Side-chain edits to a nanobody against an ESAT-6-like protein

The target was a bacterial ESAT-6-like protein, from a family of small helical proteins. The site lay on its helices, centered on the hydrophobic Val67 and Leu71, with Arg64, His68, Gln70 and Gln74 forming a polar rim.

Target sequence: MPSSHLPTEDLRRLASELGRAGRVNDEALAGLDRSLAALEVKWSGAAQEAFYRQFQSLRPQMARLGVHLQLVAQQVEALVQRFESVDRS

Starting nanobody sequence: DVQLVESGGGLVQPGGSLRLSCAASESIANIPILAWYRQGPGEQRELVAVILSNGKAIYADSVKGRFTISRDNAKNMVYLLMSNLRPEDTAVYYCNRYEAEPWGQGTQVTVSS

Co-folded model of the target and the binder:
Amino acid sequence: MPSSHLPTEDLRRLASELGRAGRVNDEALAGLDRSLAALEVKWSGAAQEAFYRQFQSLRPQMARLGVHLQLVAQQVEALVQRFESVDRS
Amino acid sequence: DVQLVESGGGLVQPGGSLRLSCAASESIANIPILAWYRQGPGEQRELVAVILSNGKAIYADSVKGRFTISRDNAKNMVYLLMSNLRPEDTAVYYCNRYEAEPWGQGTQVTVSS
Repeated sequence: MPSSHLPTEDLRRLASELGRAGRVNDEALAGLDRSLAALEVKWSGAAQEAFYRQFQSLRPQMARLGVHLQLVAQQVEALVQRFESVDRS
Repeated sequence: DVQLVESGGGLVQPGGSLRLSCAASESIANIPILAWYRQGPGEQRELVAVILSNGKAIYADSVKGRFTISRDNAKNMVYLLMSNLRPEDTAVYYCNRYEAEPWGQGTQVTVSS
């Protein structure tokens, strides 16, 4: 069922925000990696081992989130482009 | 229903390059998102890259600038070109549809001096 109107400006803005969120996530993860590397030299024991185990579990989830946010942004962009090619022709 | 078989892994020195291949048993032209994942020793499987049906690729930050994913719909192939390899890239690499099961055997990549 075709829609006569798609809020393309708002959707483009949403896609931009999703892309930005992905980049912010990636920067945060890089910062965490640096901080934890520095701590590893100075901190040891059972509590440190437990913390690093939790971070090893967290890290792939954060990395996946960064990719996923960019993927959703691309899907929104593609939707807008398809609509505009039909609507403006 | 589509079978995806990984190949092209091997032993490579740090800084080296390797091209992984993923052969599909059926047409991939209508599969919207294909992906490479990897799992290192004692680690959880992690997403490396995705490629959309329109050719757009998205990468995990840890491999951005070093890896290139591509798809050849005519040959039903997905590729992962890995450059400037590091020891932390050592893993079994898997090709699959994005967020799908089951997983294939994977292909082992070992980066060691």

All structures and binding effects described here were predicted by computer, not measured in a laboratory. Residues are numbered sequentially along each chain, not by an antibody scheme.

At the start, the binder's Leu47 and Val50 rested on the target's Val67, and its Ile33 and Leu52 on Leu71. In its CDR2 loop, Ile58 spanned both and reached Gln70 and Gln74, while Lys56 leaned on Gln74. In CDR3, Tyr98 hydrogen-bonded to the target's His68, and Glu99 formed a salt bridge with Arg64. Every edit below was made in the binder, and each mutant was compared with the parent sequence, meaning the best design up to that point.

The first mutant, Lys56 to Arg with Tyr59 to Lys, was predicted to bind less well than the parent sequence. Lys56 had lain against the target's Gln74, and Tyr59 had just brushed Val67. The mutant could not be placed reliably on the target, so its new contacts were unknown. Arginine kept the charge at 56, while lysine traded a ring for another positive charge at 59, but the old contacts did not show which mattered. Neither edit was kept.

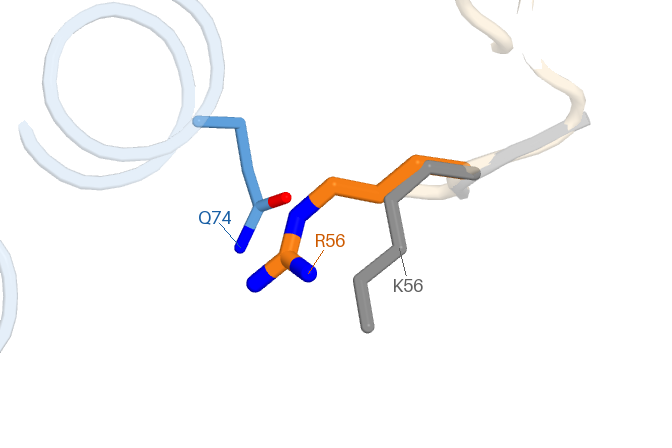
Lys56 to Arg near the target's Gln74, overlaid on the parent's pose, with the old side chain gray, the new one orange and target residues blue. Throughout, dashed lines are the polar contacts of just the one model drawn; the text goes by what most predictions agree on, which may be fewer bonds.

Val50 to Ile and Tyr59 to His, placed in the parent sequence, shifted predicted binding favorably. Val50 had touched only the target's Val67, whereas isoleucine, one carbon larger, also reached Leu71. His59 grazed Val67 and Gln70, and the binder's Leu47 gained contact with Arg64, although its Lys56 and Ile58 drew back from Gln74. Fuller coverage of the hydrophobic patch was a plausible reason for the gain, but the two edits were not separated. This mutant became the parent sequence.

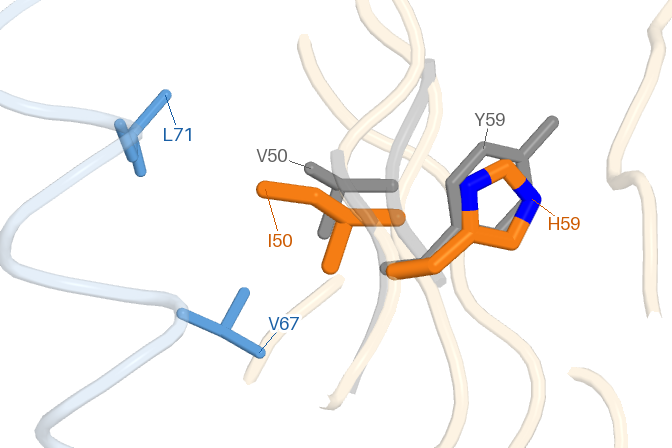
Val50 to Ile and Tyr59 to His, with the target's Val67 and Leu71.

For Leu52 to Tyr with Tyr98 to Asn, the predicted direction of binding was steeply downward. Both original residues had touched the target's Leu71, and Tyr98 had also lain against His68 while hydrogen-bonding to it. No dependable binding arrangement emerged. Asparagine can form hydrogen bonds, but it probably lacked the reach and broad surface of tyrosine.

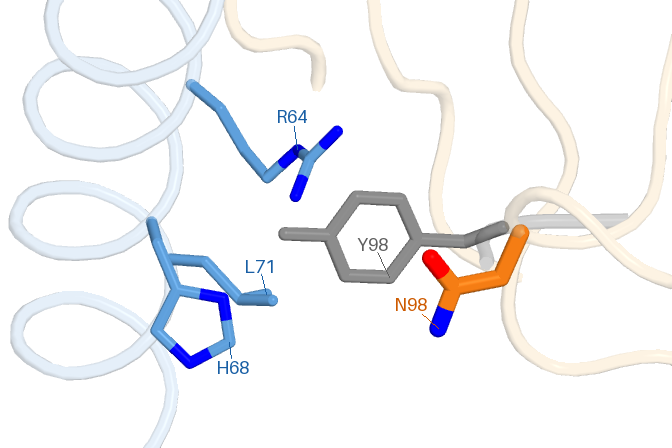
Tyr98 to Asn, overlaid on the parent's pose, with the target's Arg64, His68 and Leu71.

The mutant carrying Ile33 to Leu and Tyr98 to Trp was computed to be far inferior to the parent sequence. Ile33, in CDR1, had sat against the target's Leu71, as had Tyr98, and the new contacts could not be established. Leucine branches differently from isoleucine, and tryptophan is bulkier than tyrosine and has no hydroxyl to offer His68. Hydrophobic character alone appeared insufficient here.

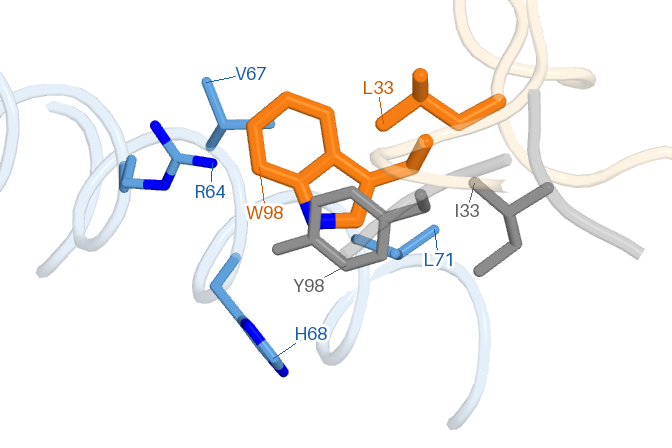
Ile33 to Leu and Tyr98 to Trp, with the target's Arg64, Val67, His68 and Leu71.

Introducing Ile50 to Tyr and Tyr98 to Asn greatly weakened predicted binding. Ile50 had bridged the target's Val67 and Leu71, while Tyr98 had joined Leu71 to His68. The mutant's position on the target was uncertain. A large ring may have crowded the space that isoleucine filled, though shortening residue 98 could have sufficed to explain the loss.

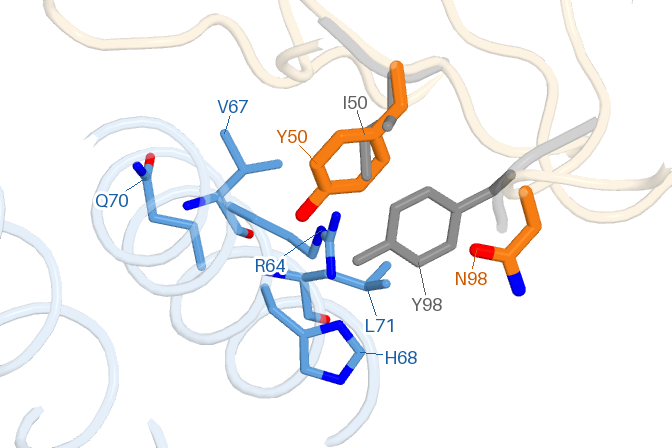
Ile50 to Tyr and Tyr98 to Asn, overlaid on the parent's pose, with the target's Val67, His68 and Leu71.

With Lys56 to Ser and Tyr98 to Asn, modelled binding fell sharply, and no trustworthy complex was obtained. Lys56 only skimmed the target's Gln74 in this parent, whereas Tyr98 was closely engaged with His68 and Leu71. Asn98 had now been followed by a large loss alongside three different partner edits, which made it the likelier cause without isolating it.

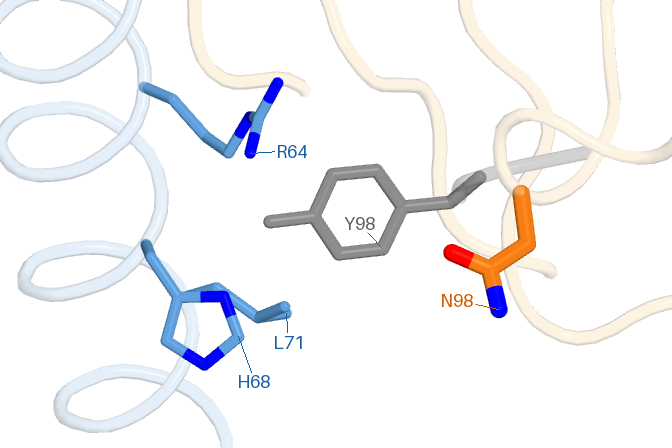
Tyr98 to Asn, superimposed on the parent's pose, near the target's Arg64, His68 and Leu71.

Set against the parent sequence, Leu52 to Met with Ile58 to Asn was predicted to bind much more weakly. Leu52 had met the target's Leu71, and Ile58 had stretched across Val67, Gln70 and Leu71. The new contacts were unresolved. Methionine remained hydrophobic, but asparagine brought an amide to a largely nonpolar surface, where shedding its water would probably have gone unrewarded.

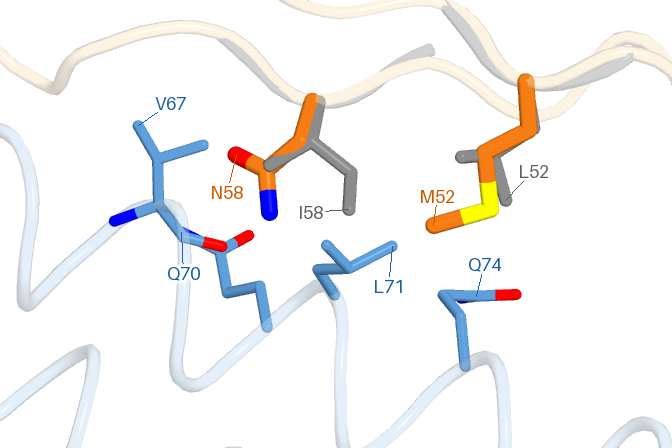
Leu52 to Met and Ile58 to Asn, overlaid on the parent's pose, with the target's Val67, Gln70, Leu71 and Gln74.

Leu52 to Phe and Lys56 to Leu moved expected binding strongly in the unfavorable direction. The old side chains had lain beside the target's Leu71 and Gln74, respectively, and the new ones could not be located with confidence. A rigid ring may have been too bulky at 52, or leucine poorly suited to the polar rim. Making both positions more hydrophobic had not helped.

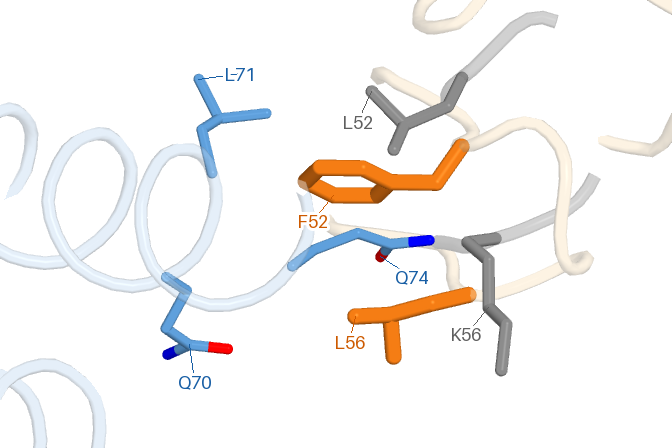
Leu52 to Phe and Lys56 to Leu, with the target's Gln70, Leu71 and Gln74.

For Lys56 to Arg together with Ile58 to Leu, the computed trend in binding was far downward, with no settled placement on the target. Both edits were conservative. Isoleucine, however, branches nearer the backbone than leucine, and that shape may have let Ile58 fit the target's Val67, Gln70 and Leu71 at once. Arg56, which replaced a light contact with Gln74, had appeared in an earlier loss and could also have contributed.

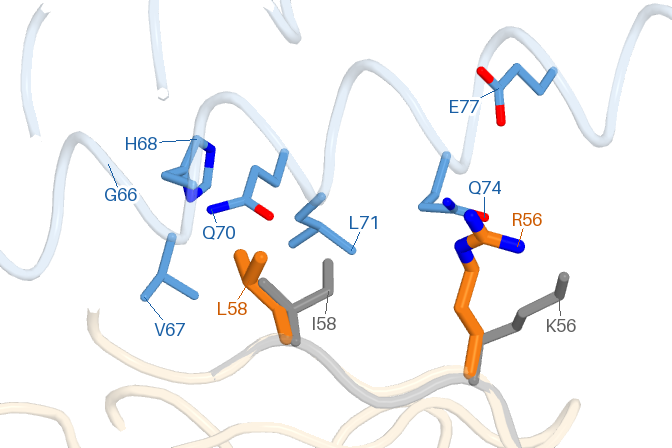
Lys56 to Arg and Ile58 to Leu, overlaid on the parent's pose, with target residues including Val67, Gln70, Leu71 and Gln74.

The Leu52 to Ser and Ile58 to His mutant was modelled as a much poorer binder than the parent sequence. Both original side chains had helped cover the target's Leu71. Although the mutant's contacts were unclear, a small hydroxyl group and a flat, polar ring seemed unlikely to replace that hydrocarbon surface.

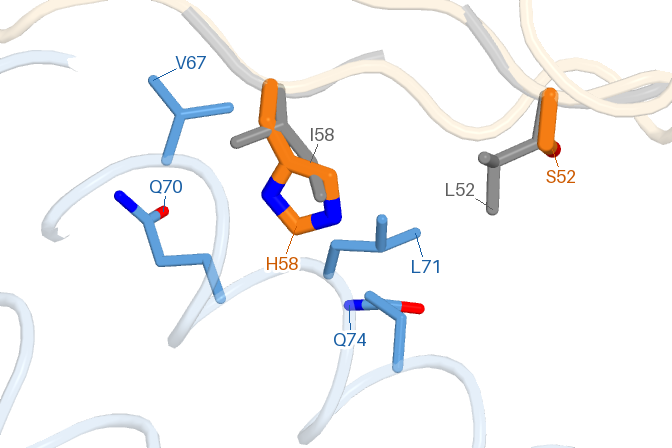
Leu52 to Ser and Ile58 to His, overlaid on the parent's pose, with the target's Val67, Leu71 and Gln74.

Placing Ile50 to Val and Leu52 to Lys in the parent sequence severely reduced predicted binding and left the complex ill defined. Valine restored the starting residue, which had touched the target's Val67 without reaching Leu71. Lysine put a charge where Leu52 had met Leu71. The starting design had accommodated valine, so the charge was the stronger suspect.

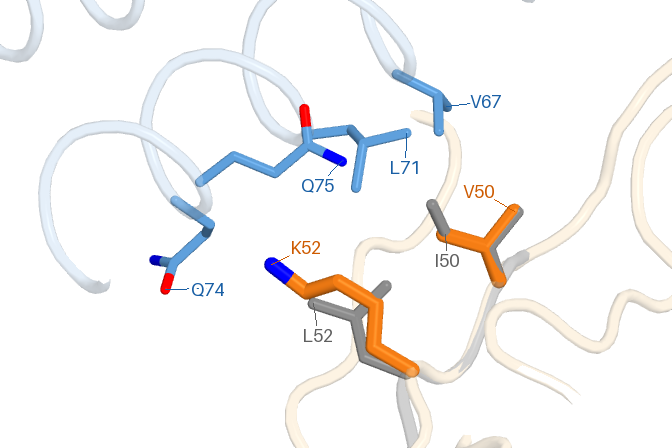
Ile50 to Val and Leu52 to Lys, overlaid on the parent's pose, with the target's Val67, Leu71, Gln74 and Gln75.

With Lys56 to His and Tyr98 to His, predicted binding dropped a long way. The edits replaced a glancing contact with the target's Gln74 and close contacts with His68 and Leu71, and no reliable model showed what took their place. Histidine is aromatic and can form hydrogen bonds, but at 98 it may have been too short to stand in for tyrosine.

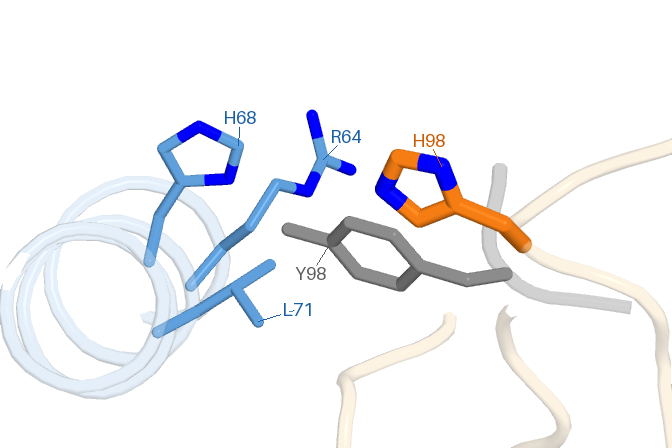
Tyr98 to His, overlaid on the parent's pose, with the target's Arg64, His68 and Leu71.

Compared with the parent sequence, Lys56 to Asp with Ile58 to Leu was computed to bind far worse, and its orientation on the target was doubtful. Aspartate reversed the charge beside the target's Gln74, while leucine again altered the branching over Val67 and Leu71. Leu58 had now fared badly with either charge at 56, suggesting that shape at 58 mattered.

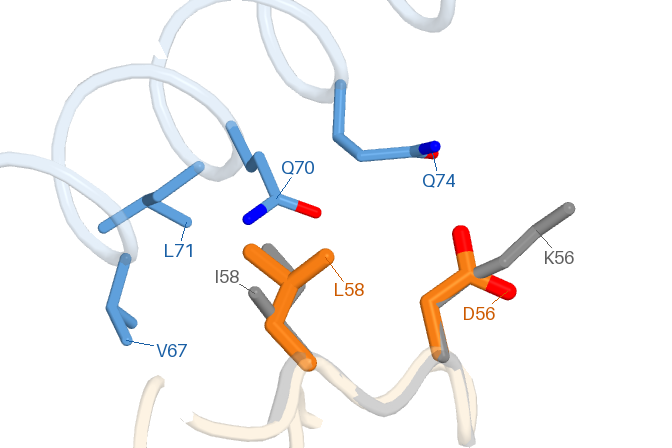
Lys56 to Asp and Ile58 to Leu, overlaid on the parent's pose, with the target's Val67, Gln70, Leu71 and Gln74.

Ile58 to Val and Tyr98 to Trp gave predicted binding a large unfavorable shift. The new contacts could not be read reliably. Valine kept isoleucine's branching but offered less surface to the target's Val67, Gln70 and Leu71, and tryptophan removed the tyrosine that had bonded to His68. Either could have loosened the fit.

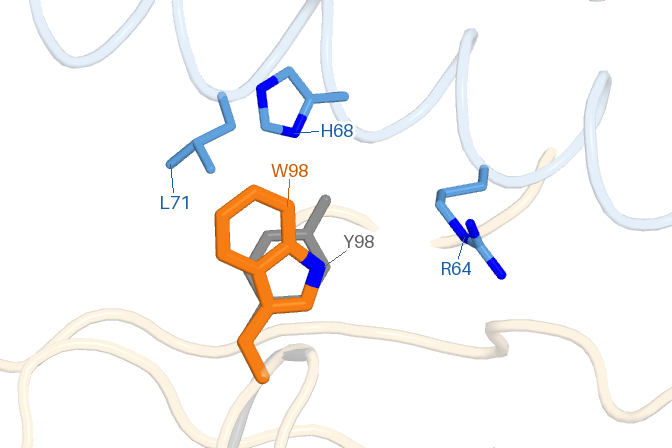
Tyr98 to Trp, overlaid on the parent's pose, with the target's Arg64, His68 and Leu71.

For Leu52 to Val paired with Ile58 to Val, expected binding went steeply down, and no convincing complex was found. Each edit removed a carbon from a side chain that had touched the target's Leu71. Since this mutant retained Tyr98, that residue was apparently not enough to hold the interface when CDR2 was trimmed in this way.

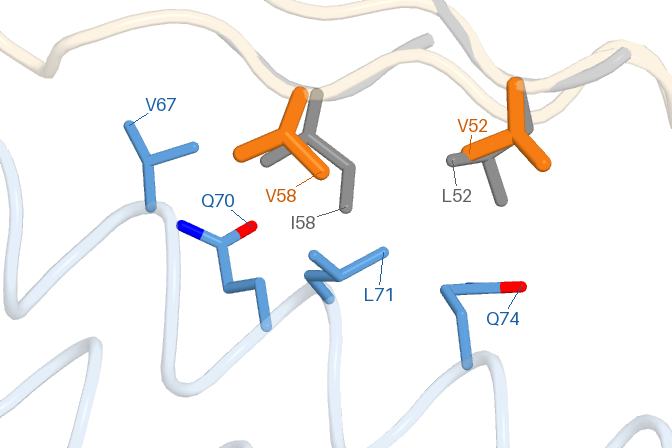
Leu52 to Val and Ile58 to Val, overlaid on the parent's pose, with the target's Val67, Gln70, Leu71 and Gln74.

The mutant with His59 to Met and Tyr98 to Leu was predicted to be greatly inferior to the parent sequence, and its contacts remained undetermined. His59 had made only faint contact with the target's Val67 and Gln70, so position 98 seemed the likelier cause. Leucine could in principle touch Leu71, but its side chain could not hydrogen-bond to His68.

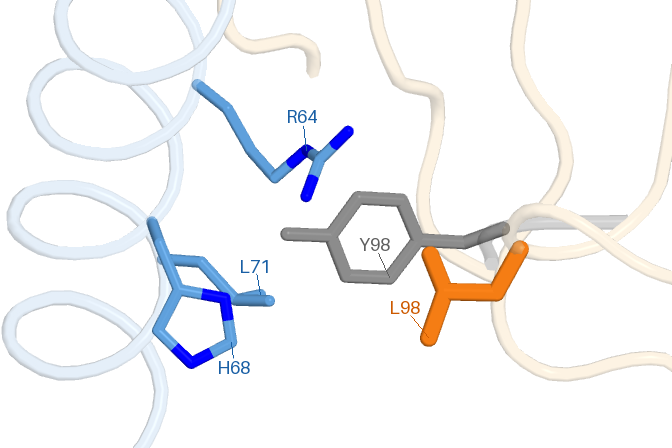
Tyr98 to Leu, overlaid on the parent's pose, with the target's Arg64, His68 and Leu71.

Pro32 to Asn and Leu52 to Pro, placed in the parent sequence, shifted predicted binding strongly for the better. Residue 32, in CDR1, made no lasting target contact before or after. Pro52 only brushed the target's Leu71 and Gln74, where leucine had rested firmly on Leu71. Nearby, however, the binder's Lys56 gained a backbone hydrogen bond to Gln74, and its Ile58 regained contact with that residue. Proline restricts the backbone, so adding one in CDR2 and removing one from CDR1 may have reshaped the loops to suit the helix. Neither edit could be credited alone, and both were kept.

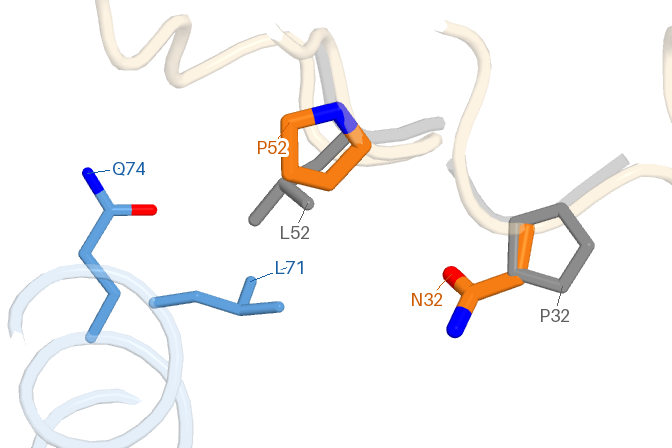
Pro32 to Asn and Leu52 to Pro, with the target's Leu71 and Gln74.

This last mutant was the best overall and was predicted to bind far better than the starting design. It carried Pro32 to Asn, Val50 to Ile, Leu52 to Pro and Tyr59 to His.

Final sequence: DVQLVESGGGLVQPGGSLRLSCAASESIANINILAWYRQGPGEQRELVAIIPSNGKAIHADSVKGRFTISRDNAKNMVYLLMSNLRPEDTAVYYCNRYEAEPWGQGTQVTVSS

Its interface was modelled with moderate confidence and extended into the framework. There the binder's Gln44 touched the target's Ser57, and its Glu46 lay against Pro60 and formed a salt bridge with Arg59. The binder's Asp61 remained close to the target's Asp26, a possible repulsion that no mutant addressed.

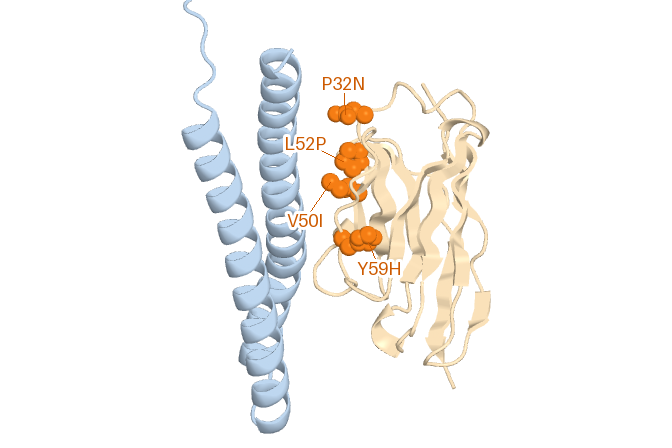
The final complex, with the target pale blue, the binder pale orange and the side chains that differ from the start as orange spheres.

For this target, the predictions favored well-fitted aliphatic side chains over Val67 and Leu71, supplied by the binder's Ile33, Leu47, Ile50 and Ile58. Around that core they favored Tyr98 for both contact and hydrogen bonding with the target's His68, and a CDR2 backbone able to bond to Gln74, as seen with Pro52 and Asn32 together. The binder's acidic Glu46 and Glu99 complemented the target's Arg59 and Arg64, though neither was varied.

The predictions disfavored every mutant that replaced the binder's Tyr98, Ile58 or Lys56, even conservatively, and every one that put something other than leucine or proline at 52. Because all edits came in pairs, these were warnings about combinations, with the most consistent evidence pointing to keeping tyrosine at 98 and isoleucine at 58 and avoiding polar or bulky replacements over the hydrophobic patch.